# Minibinder variants against a Burkholderiales dehydrogenase

An aspartate on a strand marked the binding site of this dehydrogenase from Burkholderiales, placing a negative charge between a leucine and a phenylalanine. A short loop connected that strand to an alanine-rich helix. All structures and outcomes here were predicted computationally, and none was tested by experiment.

Target sequence: MRYMIIVKASPESEAEAPPDPSMMSAMRAYHAELASAGVLLDFNGLRATRHGWRIEYGADDRRTVTDGPFAETHELIAGYTLIQVRTREEALEWSKRYPNPRSAGSRCAIEVRRVFEMEDLAPGSSIDR

Starting binder: SSREMAELKRYLRRALDEIERRLGDSPDMDDLDEVLKLLGRAALRTAEEFLGSPEEPEANEFIKILGAALLAVYTDAEGLARALRKLRRAVR

Predicted starting complex, target first:
């Protein structure tokens, strides 16, 4: 089973404020722990939305390109970690260990989502186990 | 099977080639993050394919060496280099 741990954007990540070195060290230690447990597939940080764009598709298949930055930071992402585990409970326990990406007193969130497998897309299959 | 072990060793040699390219003379922290990912995927594949199989003793040797490399990535460049040389010899 694969799960994506998604770090939500914040005003600080959208500003690309310099990262706290102790937070970066904790994050690298966490990823090393995942790798040592044999569950780490990938991870990356994402640049702020001012470096990106959206493409919107109209009813006539027309494409509209809109450059960032984008509002609604709680809907945006700042990074991800992709893991492969045997059970939902393993993913939950690993996600609880995720280092707080913000200093004390700051609000931030991670969202954990299950990745589709080809078996989940087969006719008559259920993605809820 | 000996065919599946040969395929694993080919995969590990390719991973080592990329890791050595990334480490070069002066790896930055982004290079080390990529090395960690390559070593982590190698450990995952080795465990999934061969734990509980007749090849488990050989796979356990690879996992032990990979574990030493993973512990060294951010903190011990000499230890990382030693583990990578050991892995290279083990998968020849």
């Amino acid at each position: 089973m694969r799960y994506m741990i998604i770090v939500k954007a914040s005003p600080e990540s959208e500003a690309e404020a310099p990262p706290d070195p102790s937070m970066m060290s904790a994050m690298r230690a966490y990823h090393a722990e995942l790798a040592s447990a044999g569950v780490l597939l990938d991870f990356n940080g994402l640049r702020a939305t001012r470096h990106g764009w959206r493409i919107e598709y109209g009813a006539d298949d027309r494409r509209t390109v809109t450059d960032g930055p984008f509002a609604e930071t709680h809907e945006l992402i700042a990074g991800y970690t992709l893991i492969q585990v045997r059970t939902r409970e393993e993913a939950l326990e690993w996600s609880k260990r995720y280092p707080n990406p913000r200093s004390a007193g700051s609000r931030c969130a991670i969202e954990v989502r299950r990745v589709f497998e080809m078996e989940d897309l087969a006719p008559g299959s259920s993605i809820d186990r | 099977s000996s065919r599946e072990m040969a395929e694993l060793k080919r995969y590990l040699r390719r991973a080592l080639d990329e890791i050595e390219r990334r480490l070069g003379d002066s790896p930055d922290m982004d290079d080390l993050d990529e090395v960690l990912k390559l070593l982590g995927r190698a450990a995952l594949r080795t465990a999934e394919e061969f734990l509980g199989s007749p090849e488990e003793p050989e796979a356990n040797e690879f996992i032990k060496i990979l574990g030493a490399a993973l512990l060294a990535v951010y903190t011990d460049a000499e230890g990382l280099a030693r583990a990578l040389r050991k892995l290279r010899r083990a998968v020849r």

The binder's second helix supplied most of the interface. Its Lys37 and Arg41 formed salt bridges with that aspartate, target Asp42, while its Leu36 and Leu44 provided nonpolar packing on either side. Each design below applied swaps to the reference, meaning the best binder up to that point, and was compared with it.

## 1. R41E/E48A

R41E/E48A was expected to reduce affinity sharply, and the binder could not be placed reliably. On helix 2, Arg41 had bonded to target Asp42 and the backbone of target Leu41, while Glu48 had hydrogen-bonded to target Gln84. A glutamate facing Asp42 would probably be repelled, although neither swap was tested alone.

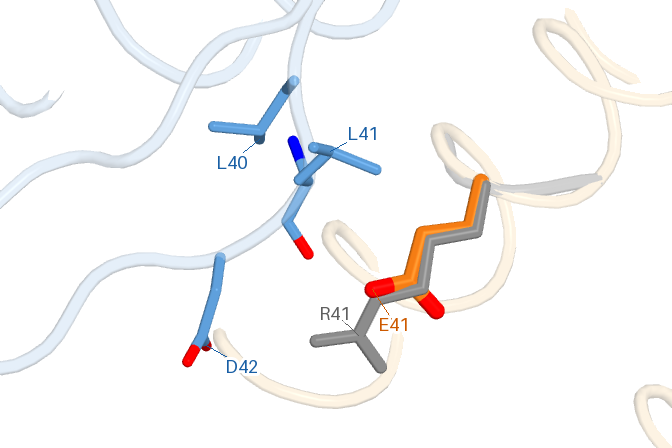
R41E overlaid on the reference pose, with the old side chain gray, the new one orange, and target Leu40, Leu41 and Asp42 blue. Dashes in these pictures mark polar contacts in a single prediction; the text follows the consensus of the predictions, so the two can differ.

## 2. M29R/G40M

With M29R/G40M, a large reduction in affinity was expected, and the pose became uncertain. Binder Met29 had rested against target Arg28, where arginine would bring like charges together. Binder Gly40, also on helix 2, had grazed target Ala35 and Leu40, possibly leaving no room for methionine.

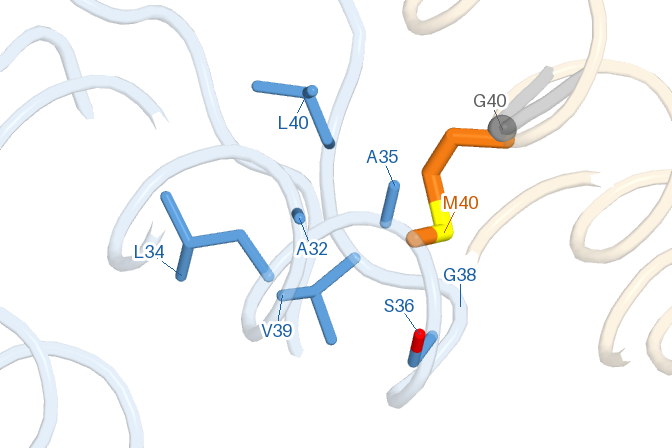
G40M on the reference pose, near target Ala35, Gly38 and Leu40.

## 3. E34L/R41L

The pair E34L/R41L was expected to reduce affinity. Binder position 34 gave up only a faint contact with target Asn44. Leucine at binder position 41 packed against target Leu41 but could supply neither arginine's backbone hydrogen bond nor its salt bridge to target Asp42, which made it the likelier cause.

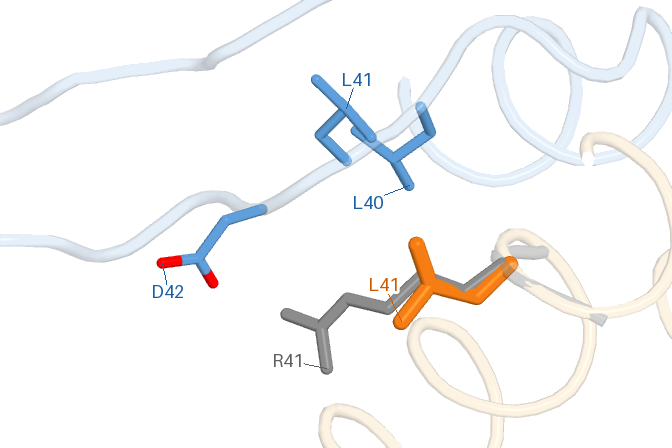
R41L beside target Leu40, Leu41 and Asp42.

## 4. M29L/L36F/K37L

Combining M29L/L36F/K37L greatly reduced predicted affinity and left no dependable pose. Binder Met29 had touched target Arg28, and binder Leu36 had nestled among target His31, Ala32, Ala35 and Phe43. Binder Lys37 had bonded to target Asp42, Asn44 and the Phe43 backbone, none of which a leucine side chain could do. Lost polar bonds and crowding may both have contributed.

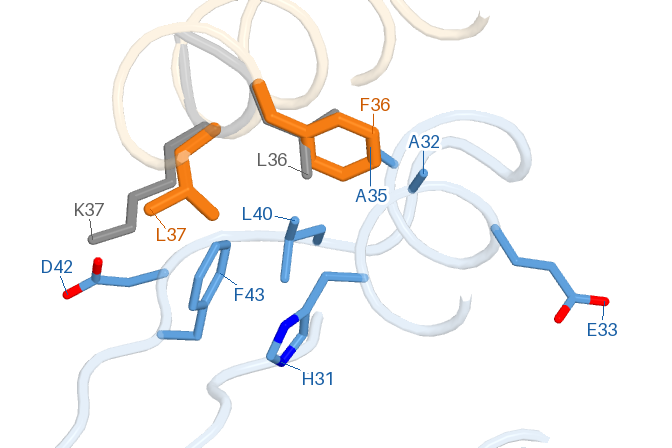
L36F/K37L on the reference pose, with target His31, Ala35, Asp42 and Phe43.

## 5. L36P/R41H/Y74L

For L36P/R41H/Y74L, affinity was expected to fall steeply, and no clear binding arrangement emerged. Proline probably distorted helix 2, and histidine was a shorter, mostly neutral substitute for the arginine that had reached target Asp42. Loop residue Tyr74 of the binder had lain against target Arg28. The individual effects could not be separated.

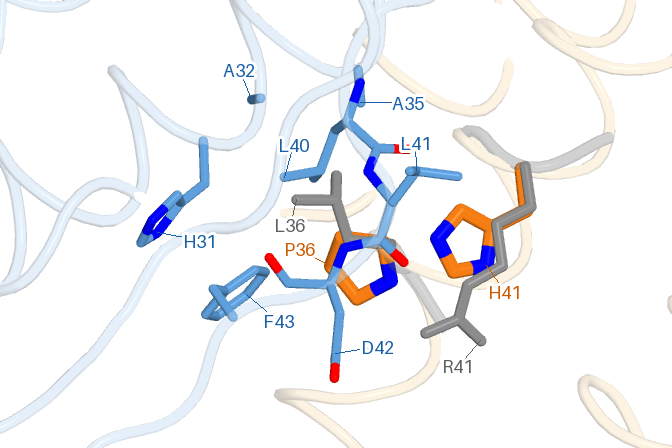
L36P/R41H on the reference pose, near target His31, Ala35, Asp42 and Phe43.

## 6. L36F

L36F alone was expected to reduce affinity severely, with no trustworthy pose. Leucine had fitted between the target's helix and its Phe43, a space apparently unsuited to a larger, rigid ring. This swap could have been enough to account for design 4.

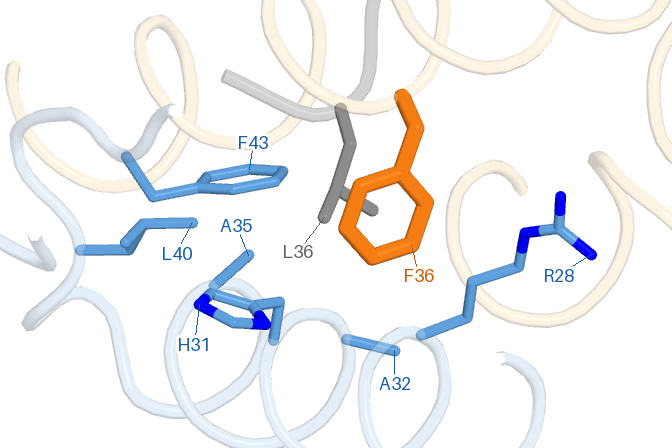
L36F among target His31, Ala32, Ala35 and Phe43.

## 7. L44E

L44E brought a large predicted reduction in affinity, and the binder's placement was unresolved. Its Leu44, on helix 2, had covered target Gly38, Leu41 and Gln84. Glutamate would presumably have buried a charge there without a compensating partner.

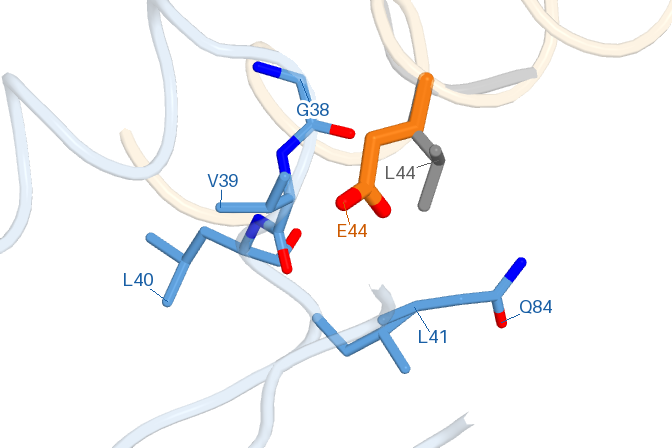
L44E on the reference pose, facing target Gly38, Leu41 and Gln84.

## 8. K37R

K37R was expected to reduce affinity. Arginine preserved lysine's salt bridge to target Asp42 and its hydrogen bonds to target Phe43 and Asn44. Only the packing against Asp42 disappeared, so the contacts offered little explanation.

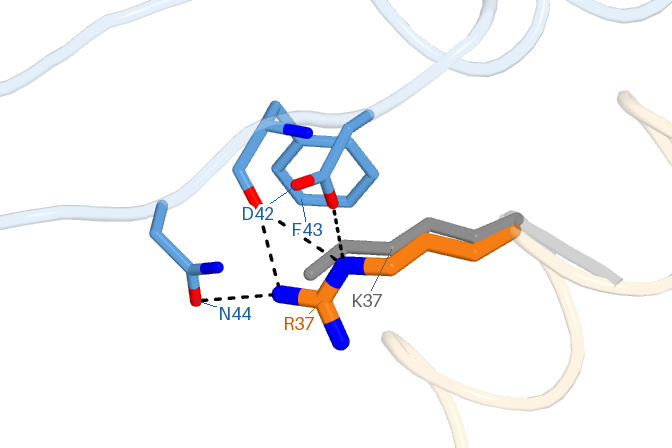
K37R with target Asp42, Phe43 and Asn44.

## 9. A43V

A43V was expected to enhance affinity greatly, and this design became the reference. Alanine at this helix 2 position had made no consistent contact, whereas valine reached Gly38 in the target's loop. Its extra methyl groups plausibly filled space beside a residue with no side chain. Elsewhere, binder Leu70 gained contact with target Ser36, while binder Asp33 lost its salt bridge to target Arg28.

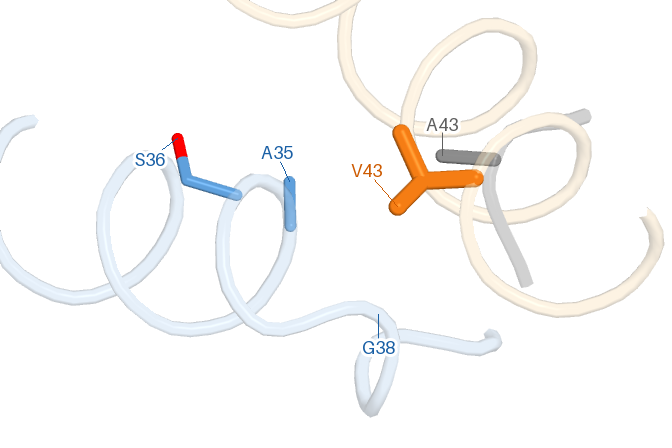
A43V near target Ala35, Ser36 and Gly38.

## 10. G40V/Y74Q

Adding G40V/Y74Q cut expected affinity heavily and yielded no credible pose. Binder Gly40 had brushed target Ala35, Gly38 and Leu40, so valine, like methionine earlier, may have held the surfaces apart. Removing the binder's aromatic ring from target Arg28 was another possible cause.

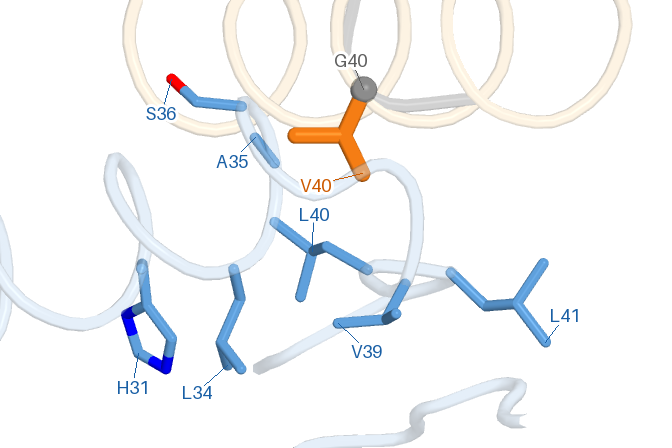
G40V on the reference pose, beside target Ala35, Val39 and Leu40.

## 11. L36I/K37Y

L36I/K37Y was expected to reduce affinity substantially, and the modelled complex was unreliable. Isoleucine branches nearer the backbone than leucine and may have fitted poorly against target His31, Ala32 and Phe43. Tyrosine lacked the charge that had paired binder Lys37 with target Asp42.

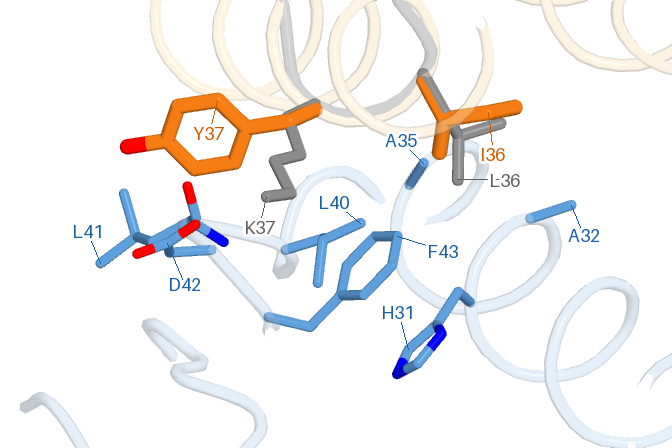
L36I/K37Y on the reference pose, with target His31, Ala32, Asp42 and Phe43.

## 12. L44I/Y74I

Predicted affinity dropped far below the reference with L44I/Y74I. Binder Ile44 still met target Gly38 and Leu41 but exchanged Gln84 for Val39, and binder Ile74 still touched target Arg28. The binder's Asp33 regained its salt bridge, while its Leu70 left target Ser36. These modest changes did not readily explain so large a loss.

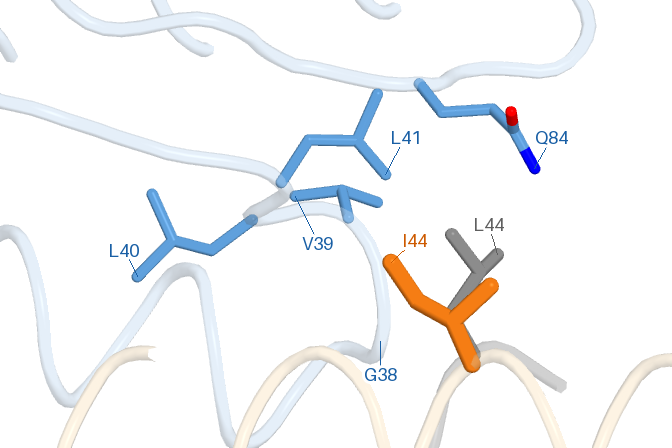
L44I near target Gly38, Val39, Leu41 and Gln84.

## 13. K37N

K37N was expected to reduce affinity strongly. The shorter, neutral asparagine kept none of lysine's contacts with target Asp42, Phe43 and Asn44, and the binder shifted. Together with design 8, this suggested that lysine's charge and shape both mattered.

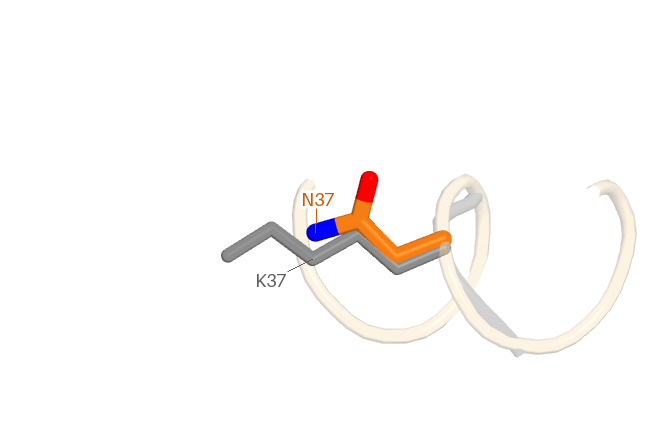
K37N, with the reference binder overlaid on the variant's pose.

## 14. A47K/L51R

A47K/L51R was expected to enhance affinity, and both swaps joined A43V in the reference. On helix 2, Lys47 hydrogen-bonded to the backbone of target Ala37, where alanine had made no lasting contact. In the following loop, Arg51 packed against target Arg86, which leucine had only skimmed, though this brought like charges close. Binder Glu48 lost its bond to target Gln84. Lysine may have suited the exposed carbonyls at the end of the target helix, but neither swap was isolated.

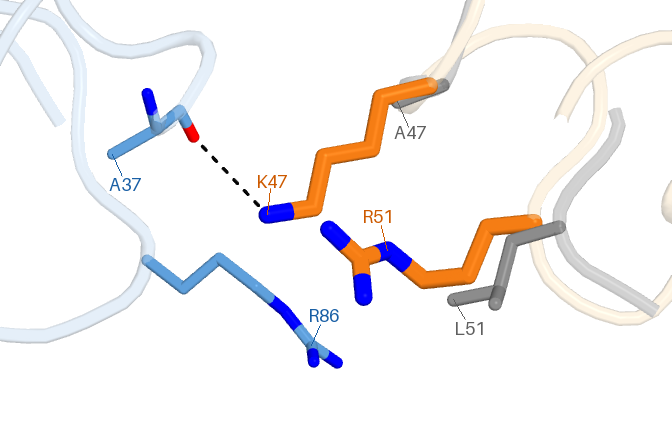
A47K/L51R with target Ala37 and Arg86.

## 15. V43T/R51E/Y74W

From V43T/R51E/Y74W, a major reduction in affinity was expected, with no well-defined pose. Threonine introduced a hydroxyl where valine had met target Gly38, and tryptophan enlarged the ring that had faced target Arg28. Either might have outweighed any attraction between binder Glu51 and target Arg86.

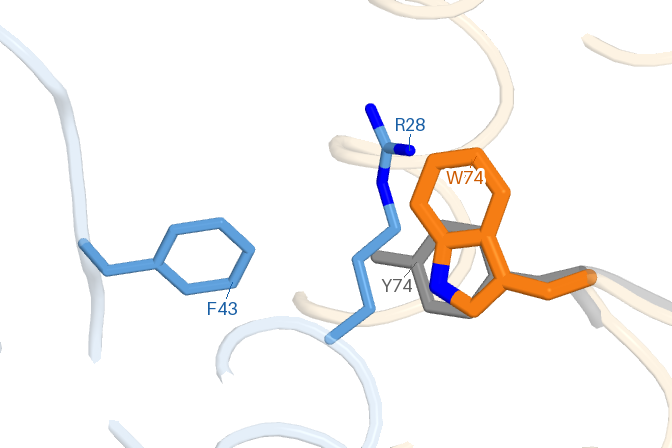
Y74W on the reference pose, near target Arg28 and Phe43.

## 16. D28S/L44V/L70A

D28S/L44V/L70A enhanced predicted affinity, and all three swaps were kept. Binder Val44 retained leucine's partners and added target Val39, while Ala70 on binder helix 3 still touched target Ala35 and Ser36. Binder loop position 28 made no stable contact before or after. Binder Leu36 gained target Ala35 and Leu40, and binder Leu71 gained target Ala32, suggesting that smaller side chains let the helices settle closer.

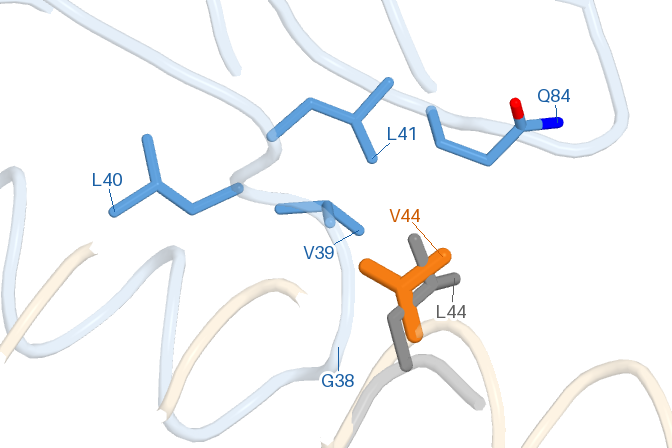
L44V beside target Gly38, Val39, Leu41 and Gln84.

## Overall best design

Design 16 ranked highest. It carried D28S/A43V/L44V/A47K/L51R/L70A, had a confidently modelled interface, and was expected to enhance affinity greatly over the start.

Final binder: SSREMAELKRYLRRALDEIERRLGDSPSMDDLDEVLKLLGRAVVRTKEEFRGSPEEPEANEFIKILGAAALAVYTDAEGLARALRKLRRAVR

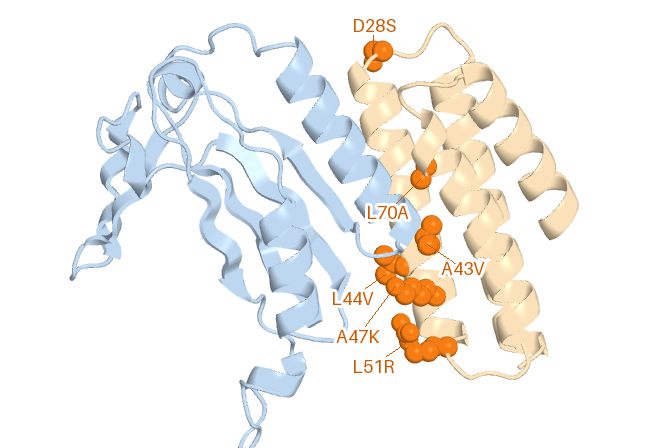
The final complex, with the target pale blue, the binder pale orange, and side chains differing from the start as orange spheres.

## What the target wanted from a binder

The predictions favored Lys37 and Arg41 on the binder, both pairing with target Asp42 and hydrogen-bonding to the strand's backbone. They also favored compact nonpolar packing: binder Leu36 between the target's helix and its Phe43, and binder Val43 and Val44 over target Gly38. Binder Lys47 and Arg51 were favored as a pair, and Ala70 together with Ser28 and Val44.

Single swaps argued against phenylalanine at binder position 36, glutamate at 44, and asparagine or even arginine at 37. Every design that replaced binder Met29, Gly40, Arg41 or Tyr74 also lost predicted affinity, so retaining them looked prudent, although each was changed only in combination.